Scientist: The target is an F-box domain-containing protein from Fusarium.

Target sequence: MSTLSPPLSLSTLPSEIQNAIISLLDSLDRLILRTTSRHFRTIIPITSDDLLTAEQALFSHGKDIWGCYDCLCLRRAACFADNMRKGKRGRQVPEDSFSENRWVCITCWEPVARRRREKEREQQNIRYQQEKAAKAKARAERRARLRDRGWVESEIEDMVSDSTTSDEDIWSVYSD

Starting minibinder: RIKLSPPYSSEDLIQALEYYFPKIFQRYYFYFFDDDDDDDDDDDDDDDDFFDFFDDHDDFFFAFFLLFRKLLKIIKKFN

Structure prediction before any mutation:
């Protein structure tokens, strides 16, 4: 007994007692208890099978609530994108325990999708810079060739300047 | 059967449950009826996740009374 302890609470009971209580709860009850505090979120284990069992229990009560595989939380259907609910991630998808076919809510999905788009944009920029450098090298070789044939710099600049302007006007970043 | 250690009785566990649960109702009422913006301390994402899956107050009260009733039944079976 501590002389300065706060009143006994469900979350401050000895851990053996807390775990014994938790072991007698079903999947939906464990998910609800996990949402009541950070303590219970930490100590209560949840699997994707628990999410599926809880979804079925809520569906039997007429609730359109789904589990997010990434954050392990139950969420209302509006928290998922339509392509998650109707496509490969709908309830008709075969159960491939722990596969990426499970649903992920919009909040958990957005960082993954944003990082993928940023990587694609970076790769496109690298390709663009490589094309620009290759064109600049080709122009420099053309200039050197014209100098070797005796052309003066003012004439060379006119010829090369036209080509550079024309190329940038024709292509957009995503032209192919 | 779950065995309690000597300093804890079933009544102690019921009191612990009855201390814990009203705090959850208080947080729910503050979430829905209070519009203050001092969530800077928030960092209890758990509360937001819980309240996101309830579309209305009846769903919240359904889930929580079900959990409370289940916990009370479990605790009463401890010896």
């Amino acid at each position: 007994m501590s002389t300065l302890s706060p009143p006994l609470s469900l979350s401050t009971l000895p851990s053996e007692i807390q775990n014994a209580i938790i072991s007698l709860l079903d999947s939906l009850d464990r998910l609800i208890l996990r949402t009541t505090s950070r303590h219970f979120r930490t100590i209560i284990p949840i699997t994707s099978d628990d999410l599926l069992t809880a979804e079925q229990a809520l569906f039997s009560h007429g609730k359109d609530i789904w589990g997010c595989y990434d954050c392990l939380c139950l969420r209302r259907a509006a928290c998922f994108a339509d392509n998650m609910r109707k496509g490969k991630r709908g309830r008709q998808v075969p159960e491939d325990s722990f596969s990426e076919n499970r649903w992920v809510c919009i909040t958990c999905w957005e960082p993954v999708a944003r990082r993928r788009r940023e990587k694609e944009r970076e790769q496109q920029n690298i390709r663009y810079q490589q094309e620009k450098a290759a064109k600049a090298k080709a122009r420099a070789e053309r200039r050197a060739r014209l100098r070797d044939r005796g052309w003066v710099e003012s004439e060379i600049e006119d010829m090369v300047s036209d080509s550079t302007t024309s190329d940038e006007d024709i292509w957009s970043v995503y032209s192919d | 059967r779950i065995k309690l250690s000597p300093p804890y009785s079933s009544e102690d566990l019921i009191q612990a449950l009855e201390y814990y649960f009203p705090k959850i109702f208080q947080r729910y009422y503050f979430y829905f009826f209070d519009d203050d913006d001092d969530d800077d301390d928030d960092d209890d994402d758990d509360d937001d996740d819980f309240f996101d899956f309830f579309d209305d107050h009846d769903d919240f009260f359904f889930a929580f009374f079900l959990l409370f009733r289940k916990l009370l039944k479990i605790i009463k079976k401890f010896n």

Colleague: All structures and outcomes here are computed predictions of the interface, not measurements.

Scientist: What happens with binder Ala16 to Leu and Phe62 to His?

Colleague: Predicted binding is much weaker, with no reliable pose. In the starting design, our reference, Ala16 in helix 1 nestles against target Leu8, Ser9 and Leu13 and forms a backbone hydrogen bond with target Leu10. Phe62 in helix 3 touches target His61. Leucine may crowd that close backbone approach, but either substitution could be responsible.

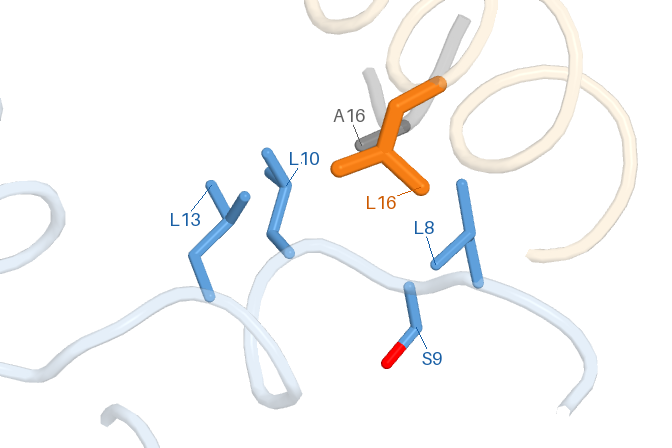
Ala16 to Leu beside target Leu8, Ser9, Leu10 and Leu13, with the old side chain gray, the new one orange and target residues blue. Each close-up shows one of several predicted models, with close polar atoms joined by dashes; the text counts only contacts that most of the models share.

Scientist: And Tyr8 to Asn, Phe62 to Tyr and Leu67 to Pro?

Colleague: This is a far poorer predicted binder, also lacking a trustworthy pose. Loop residue Tyr8 normally covers target Leu8, Leu13, Pro14 and Ile17, while Leu67 meets target Asp29, Ile32 and Leu33. Asparagine offers less nonpolar surface, and proline may disrupt helix 3. The change at 62 cannot be judged separately.

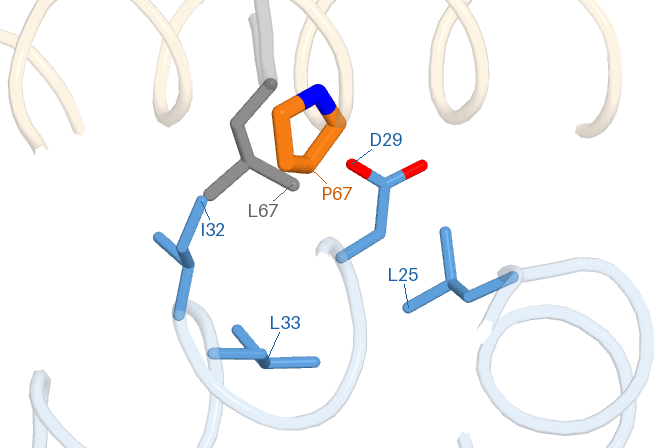
Leu67 to Pro near target Leu25, Asp29, Ile32 and Leu33.

Scientist: What about Ile2 to Phe with Leu71 to Ile?

Colleague: The predicted effect is positive, and this becomes the reference. Loop position 2 shifts from target Ala20 and Leu24 to Glu16, Ile17 and Ala20. Position 71 in helix 3 trades target Leu25 for Ile21. Binder Leu67 picks up Leu25 and Ile75 reaches Ile21, although contacts from binder residues 59, 62 and 63 fade. Together, the substitutions may fit this largely nonpolar surface better.

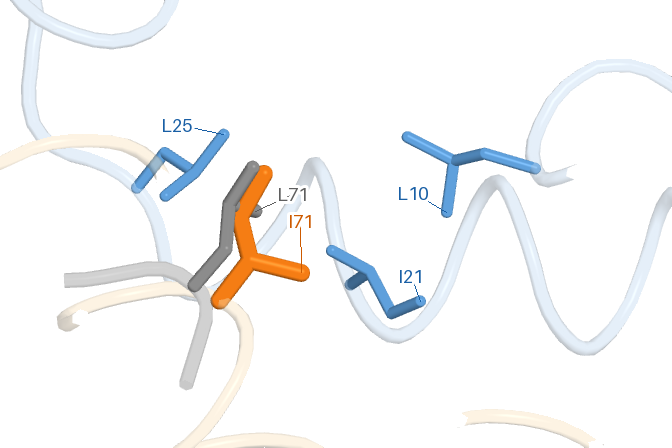
Leu71 to Ile near target Leu10, Ile21 and Leu25.

Scientist: Asp46 to Glu and Phe54 to Tyr?

Colleague: The score is essentially unchanged, so the reference stays. Both are loop positions. Glutamate preserves the salt bridge to target Arg41, and tyrosine adds a hydrogen bond to target Thr35 where phenylalanine has no steady contact. An extra hydrogen bond need not pay, since it competes with water.

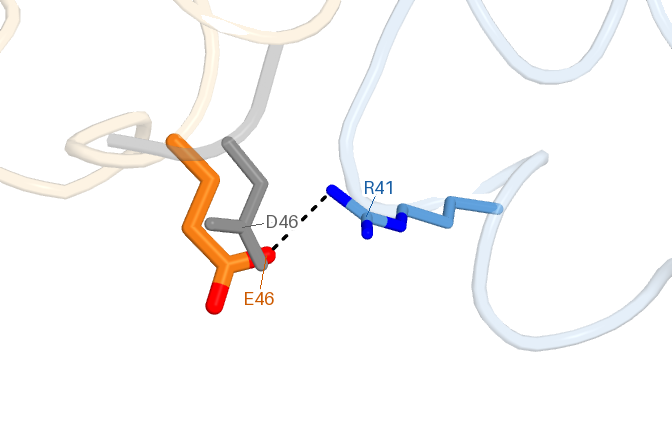
Asp46 to Glu beside target Arg41.

Scientist: Suppose Phe54 to Tyr comes with Phe50 to Asp.

Colleague: Predicted binding again holds level. Phe50 in helix 2 only grazes target Thr35. Asp50 pairs with target Arg41, but binder Asp46 loses that salt bridge, so the interaction apparently just changes hands. Tyr54 again bonds to Thr35.

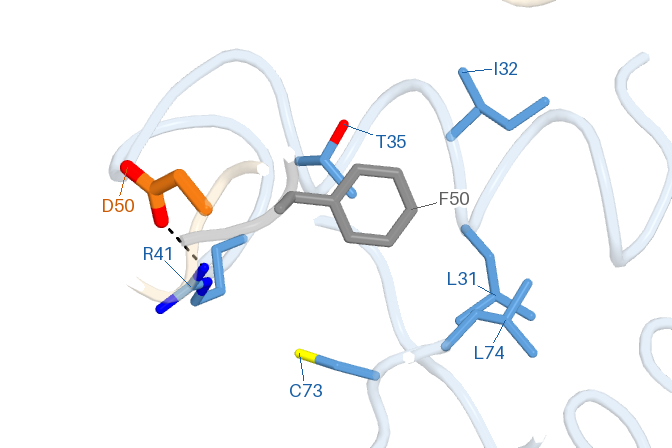
Phe50 to Asp near target Thr35, Arg41, Cys73 and Leu74.

Scientist: How about Ala16 to Leu, Phe50 to Thr and Phe78 to Glu?

Colleague: They are predicted to diminish binding greatly, leaving no dependable pose. Crowding at 16 is again a suspect. However, Phe78 near the binder's end lies against target Ala20 and Ile21, where a charge would be poorly suited. Phe50 has little contact to lose.

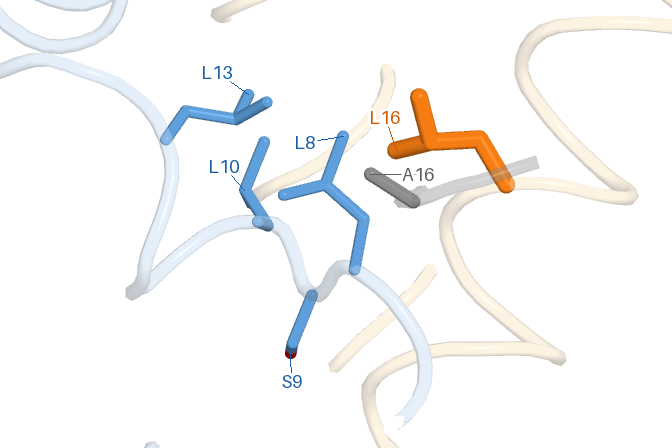
Ala16 to Leu, with the mutant overlaid on the reference pose, beside target Leu8, Ser9, Leu10 and Leu13.

Scientist: Binder Leu13 to Val, Asp46 to Ala and Asp52 to Ser?

Colleague: The predicted effect is neutral. Val13 in helix 1 keeps target Ile17 but loses target Leu13. Ala46 gives up the Arg41 salt bridge. Ser52 in helix 2 retains the backbone hydrogen bond to target Arg76 and adds a bond to Arg75. Binder Leu4 and Leu17 gain nonpolar contacts, which may offset the losses.

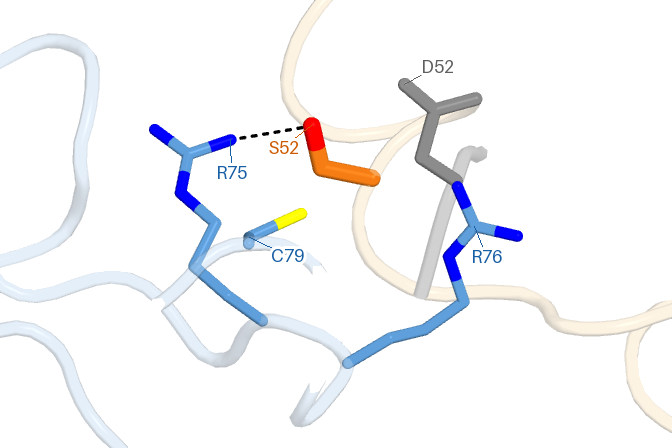
Asp52 to Ser near target Arg75, Arg76 and Cys79.

Scientist: Ser10 to Gln, Phe53 to Met and Ala63 to Tyr?

Colleague: This mutant is superior by the score and becomes the reference, retaining Phe2 and Ile71. Phe53 in helix 2 contacts target Ile65 and Leu74. Met53 instead meets Ile32, Thr35 and Leu74 and forms a backbone hydrogen bond with Arg76, while binder Phe54 takes over Ile65. In helix 3, Ala63 scarcely reaches target Ile32, whereas Tyr63 extends to Leu28 and Leu58. Binder position 10 makes no steady contact either way. A flexible methionine and a larger ring plausibly fill space better, though neither is tested alone.

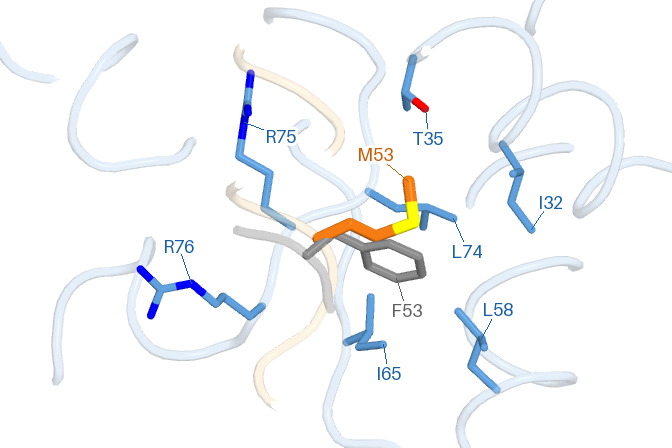
Phe53 to Met among target Ile32, Thr35, Ile65, Leu74 and Arg76.

Scientist: Tyr20 to Arg, Asp52 to Gln and Asp55 to Lys?

Colleague: Predicted binding is far weaker. Tyr20 in helix 1 rests against target Leu10, Thr36 and Phe40 and hydrogen-bonds to Thr36 and Ser37. Arginine keeps only Leu10. Gln52 loses the reference's salt bridge to target Arg75, and Lys55 puts positive charge beside target Arg76. Binder Ala16 and Met53 also lose their backbone bonds, so the damage looks widespread.

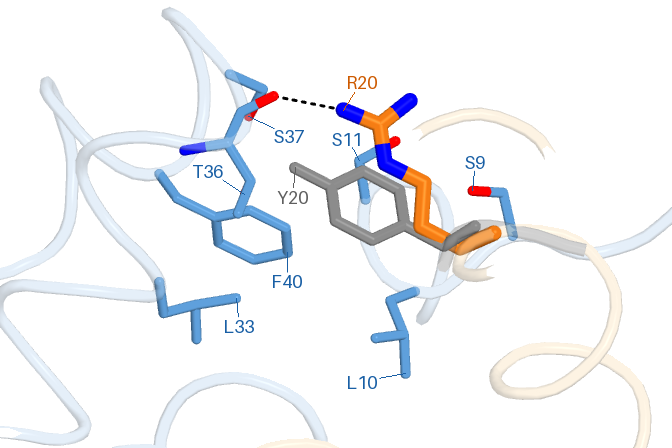
Tyr20 to Arg near target Leu10, Thr36, Ser37 and Phe40.

Scientist: Tyr8 to Arg with Phe21 to Glu?

Colleague: The predicted effect is strongly negative, and the pose shifts. Arg8 keeps none of tyrosine's contacts with target Leu8, Pro14 and Ile17. Phe21 in helix 1 only brushes target Leu10, while Glu21 hydrogen-bonds to target Ser9 and the Leu10 backbone. Binder Leu13 also loses its partners. The new polar bonds apparently cannot replace the nonpolar fit.

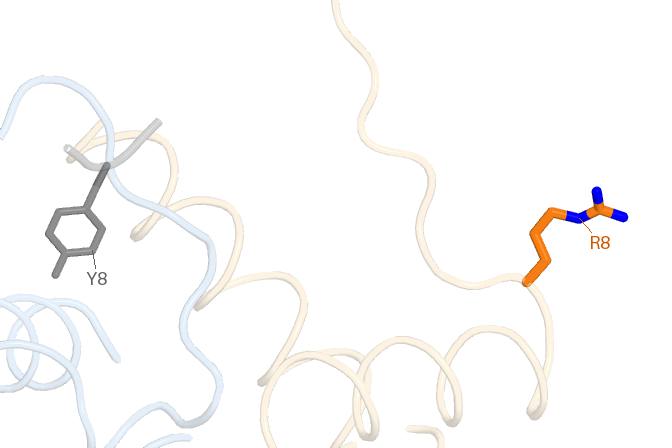
Tyr8 to Arg, with the old binder overlaid on the new pose and no target residue close enough to draw.

Scientist: Tyr8 to His, Asp49 to Tyr and Tyr63 to Asp?

Colleague: It is far inferior by the score, and its placement is uncertain. Asp49 in helix 2 normally forms salt bridges with target Arg41 and Arg75, which tyrosine cannot do. Position 8 becomes more polar, and a charge replaces the ring facing target Leu28 and Leu58. Any of these could contribute.

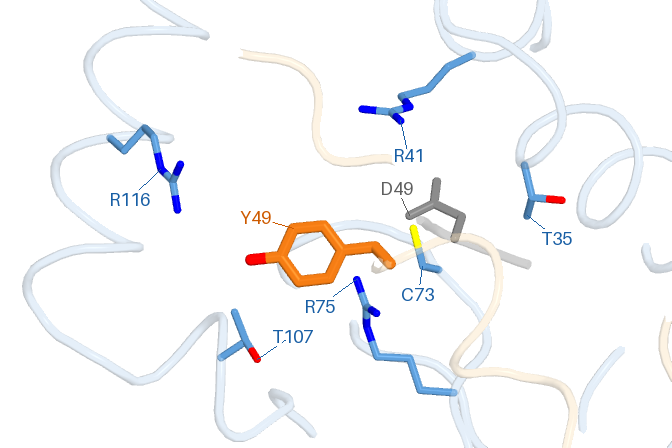
Asp49 to Tyr near target Thr35, Arg41, Cys73 and Arg75.

Scientist: Asp45 to Asn and Phe64 to Trp?

Colleague: That gives a poorer predicted binder. Loop residue 45 loses only a marginal contact with target Arg38. Trp64 in helix 3 meets target Ile32 and Thr36 just as phenylalanine does, but binder Met53 loses Ile32 and its backbone bond to Arg76. The bulkier ring may displace its neighbor.

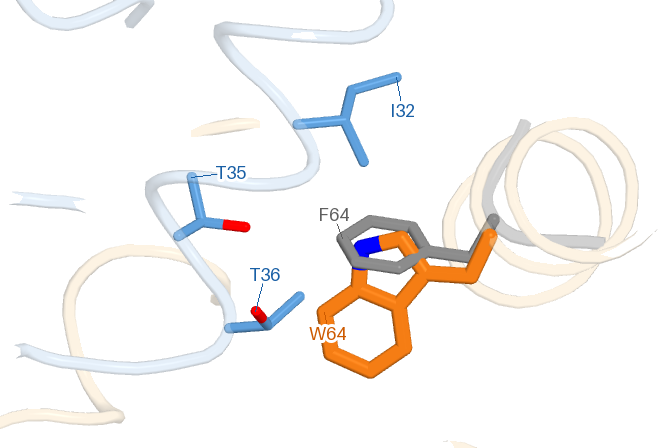
Phe64 to Trp beside target Ile32, Thr35 and Thr36.

Scientist: Asp49 to Ile with Phe50 to Asp?

Colleague: Predicted binding stays about the same. Ile49 gives up the salt bridges and touches target Thr36. Asp50 pairs with target Arg75 and makes a backbone bond with Thr35, while binder Asp48 bonds to Arg41. Neighboring acids seem able to cover for Asp49.

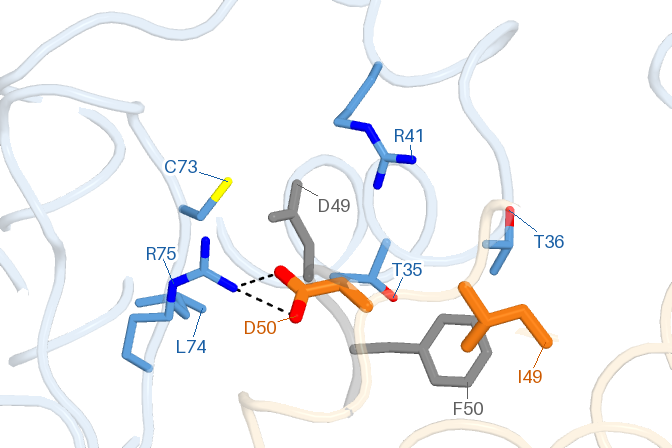
Asp49 to Ile and Phe50 to Asp near target Thr35, Thr36, Arg41 and Arg75, with the old binder overlaid on the new pose.

Scientist: Ile24 to Asp, Asp47 to Arg and Phe50 to Ala?

Colleague: These are predicted to diminish binding. Position 24 in helix 1 loses target Thr36, Ala50 hardly reaches target Thr35, and Met53 again loses Ile32 and its backbone bond. Loop position 47 has no steady partner either way, although positive charge may be unwelcome near the target's arginines.

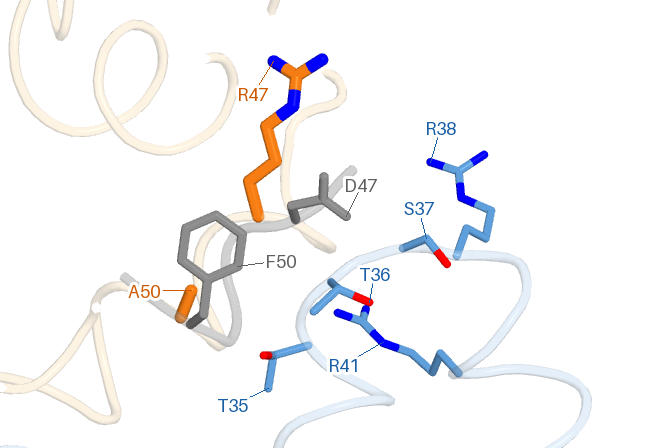
Phe50 to Ala and Asp47 to Arg near target Thr35, Thr36, Arg38 and Arg41.

Scientist: Tyr19 to His and Tyr20 to Leu?

Colleague: The mutant is a much poorer predicted binder. His19 in helix 1 keeps target Pro7 but loses Ser9. Leu20 only skims target Leu10, Leu33 and Thr36, without tyrosine's hydrogen bonds, and binder Ala16 loses its backbone bond. Nonpolar character alone seems insufficient at 20, though the change at 19 may share the blame.

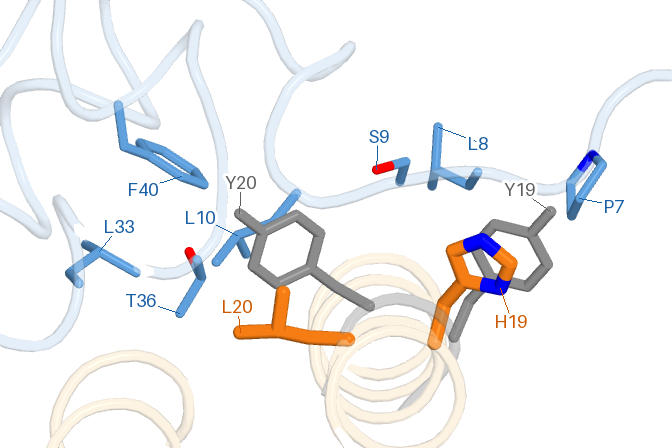
Tyr20 to Leu and Tyr19 to His near target Pro7, Ser9, Leu10, Thr36 and Phe40.

Scientist: Which design comes out best overall?

Colleague: The one carrying Phe2, Gln10, Met53, Tyr63 and Ile71. Its predicted binding is far stronger than the starting design's, with a confidently modelled interface.

Final sequence: RFKLSPPYSQEDLIQALEYYFPKIFQRYYFYFFDDDDDDDDDDDDDDDDFFDMFDDHDDFFFYFFLLFRKILKIIKKFN

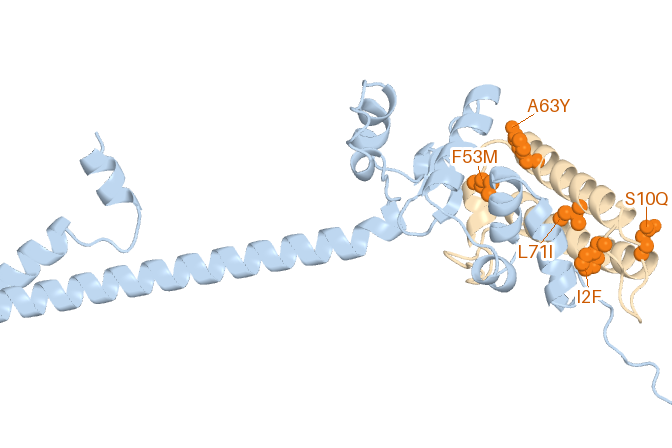
The final complex, with the target pale blue, the binder pale orange and side chains that differ from the start as orange spheres.

Scientist: What does this target want from a binder?

Colleague: The predictions favor broad nonpolar coverage with acidic residues alongside, though every inference comes from combined substitutions. Around helix 1, they favor Tyr8 over target Pro14 and Ile17, a small Ala16 allowing the backbone bond to target Leu10, and Tyr20 offering both a ring and a hydroxyl near target Thr36 and Ser37.

Binder Phe2, Met53, Tyr63, Phe64, Leu67, Ile71, Ile74 and Phe78 supply hydrophobic side chains for the target surface from Ile17 to Thr36. Acids around binder positions 46 to 52 suit target Arg41 and Arg75, but their exact placement seems flexible.

The predictions argue against extra bulk at binder positions 16 and 64, replacing Tyr8 or Tyr20, proline within helix 3, charges on nonpolar contacts, and positive residues facing the target's arginines.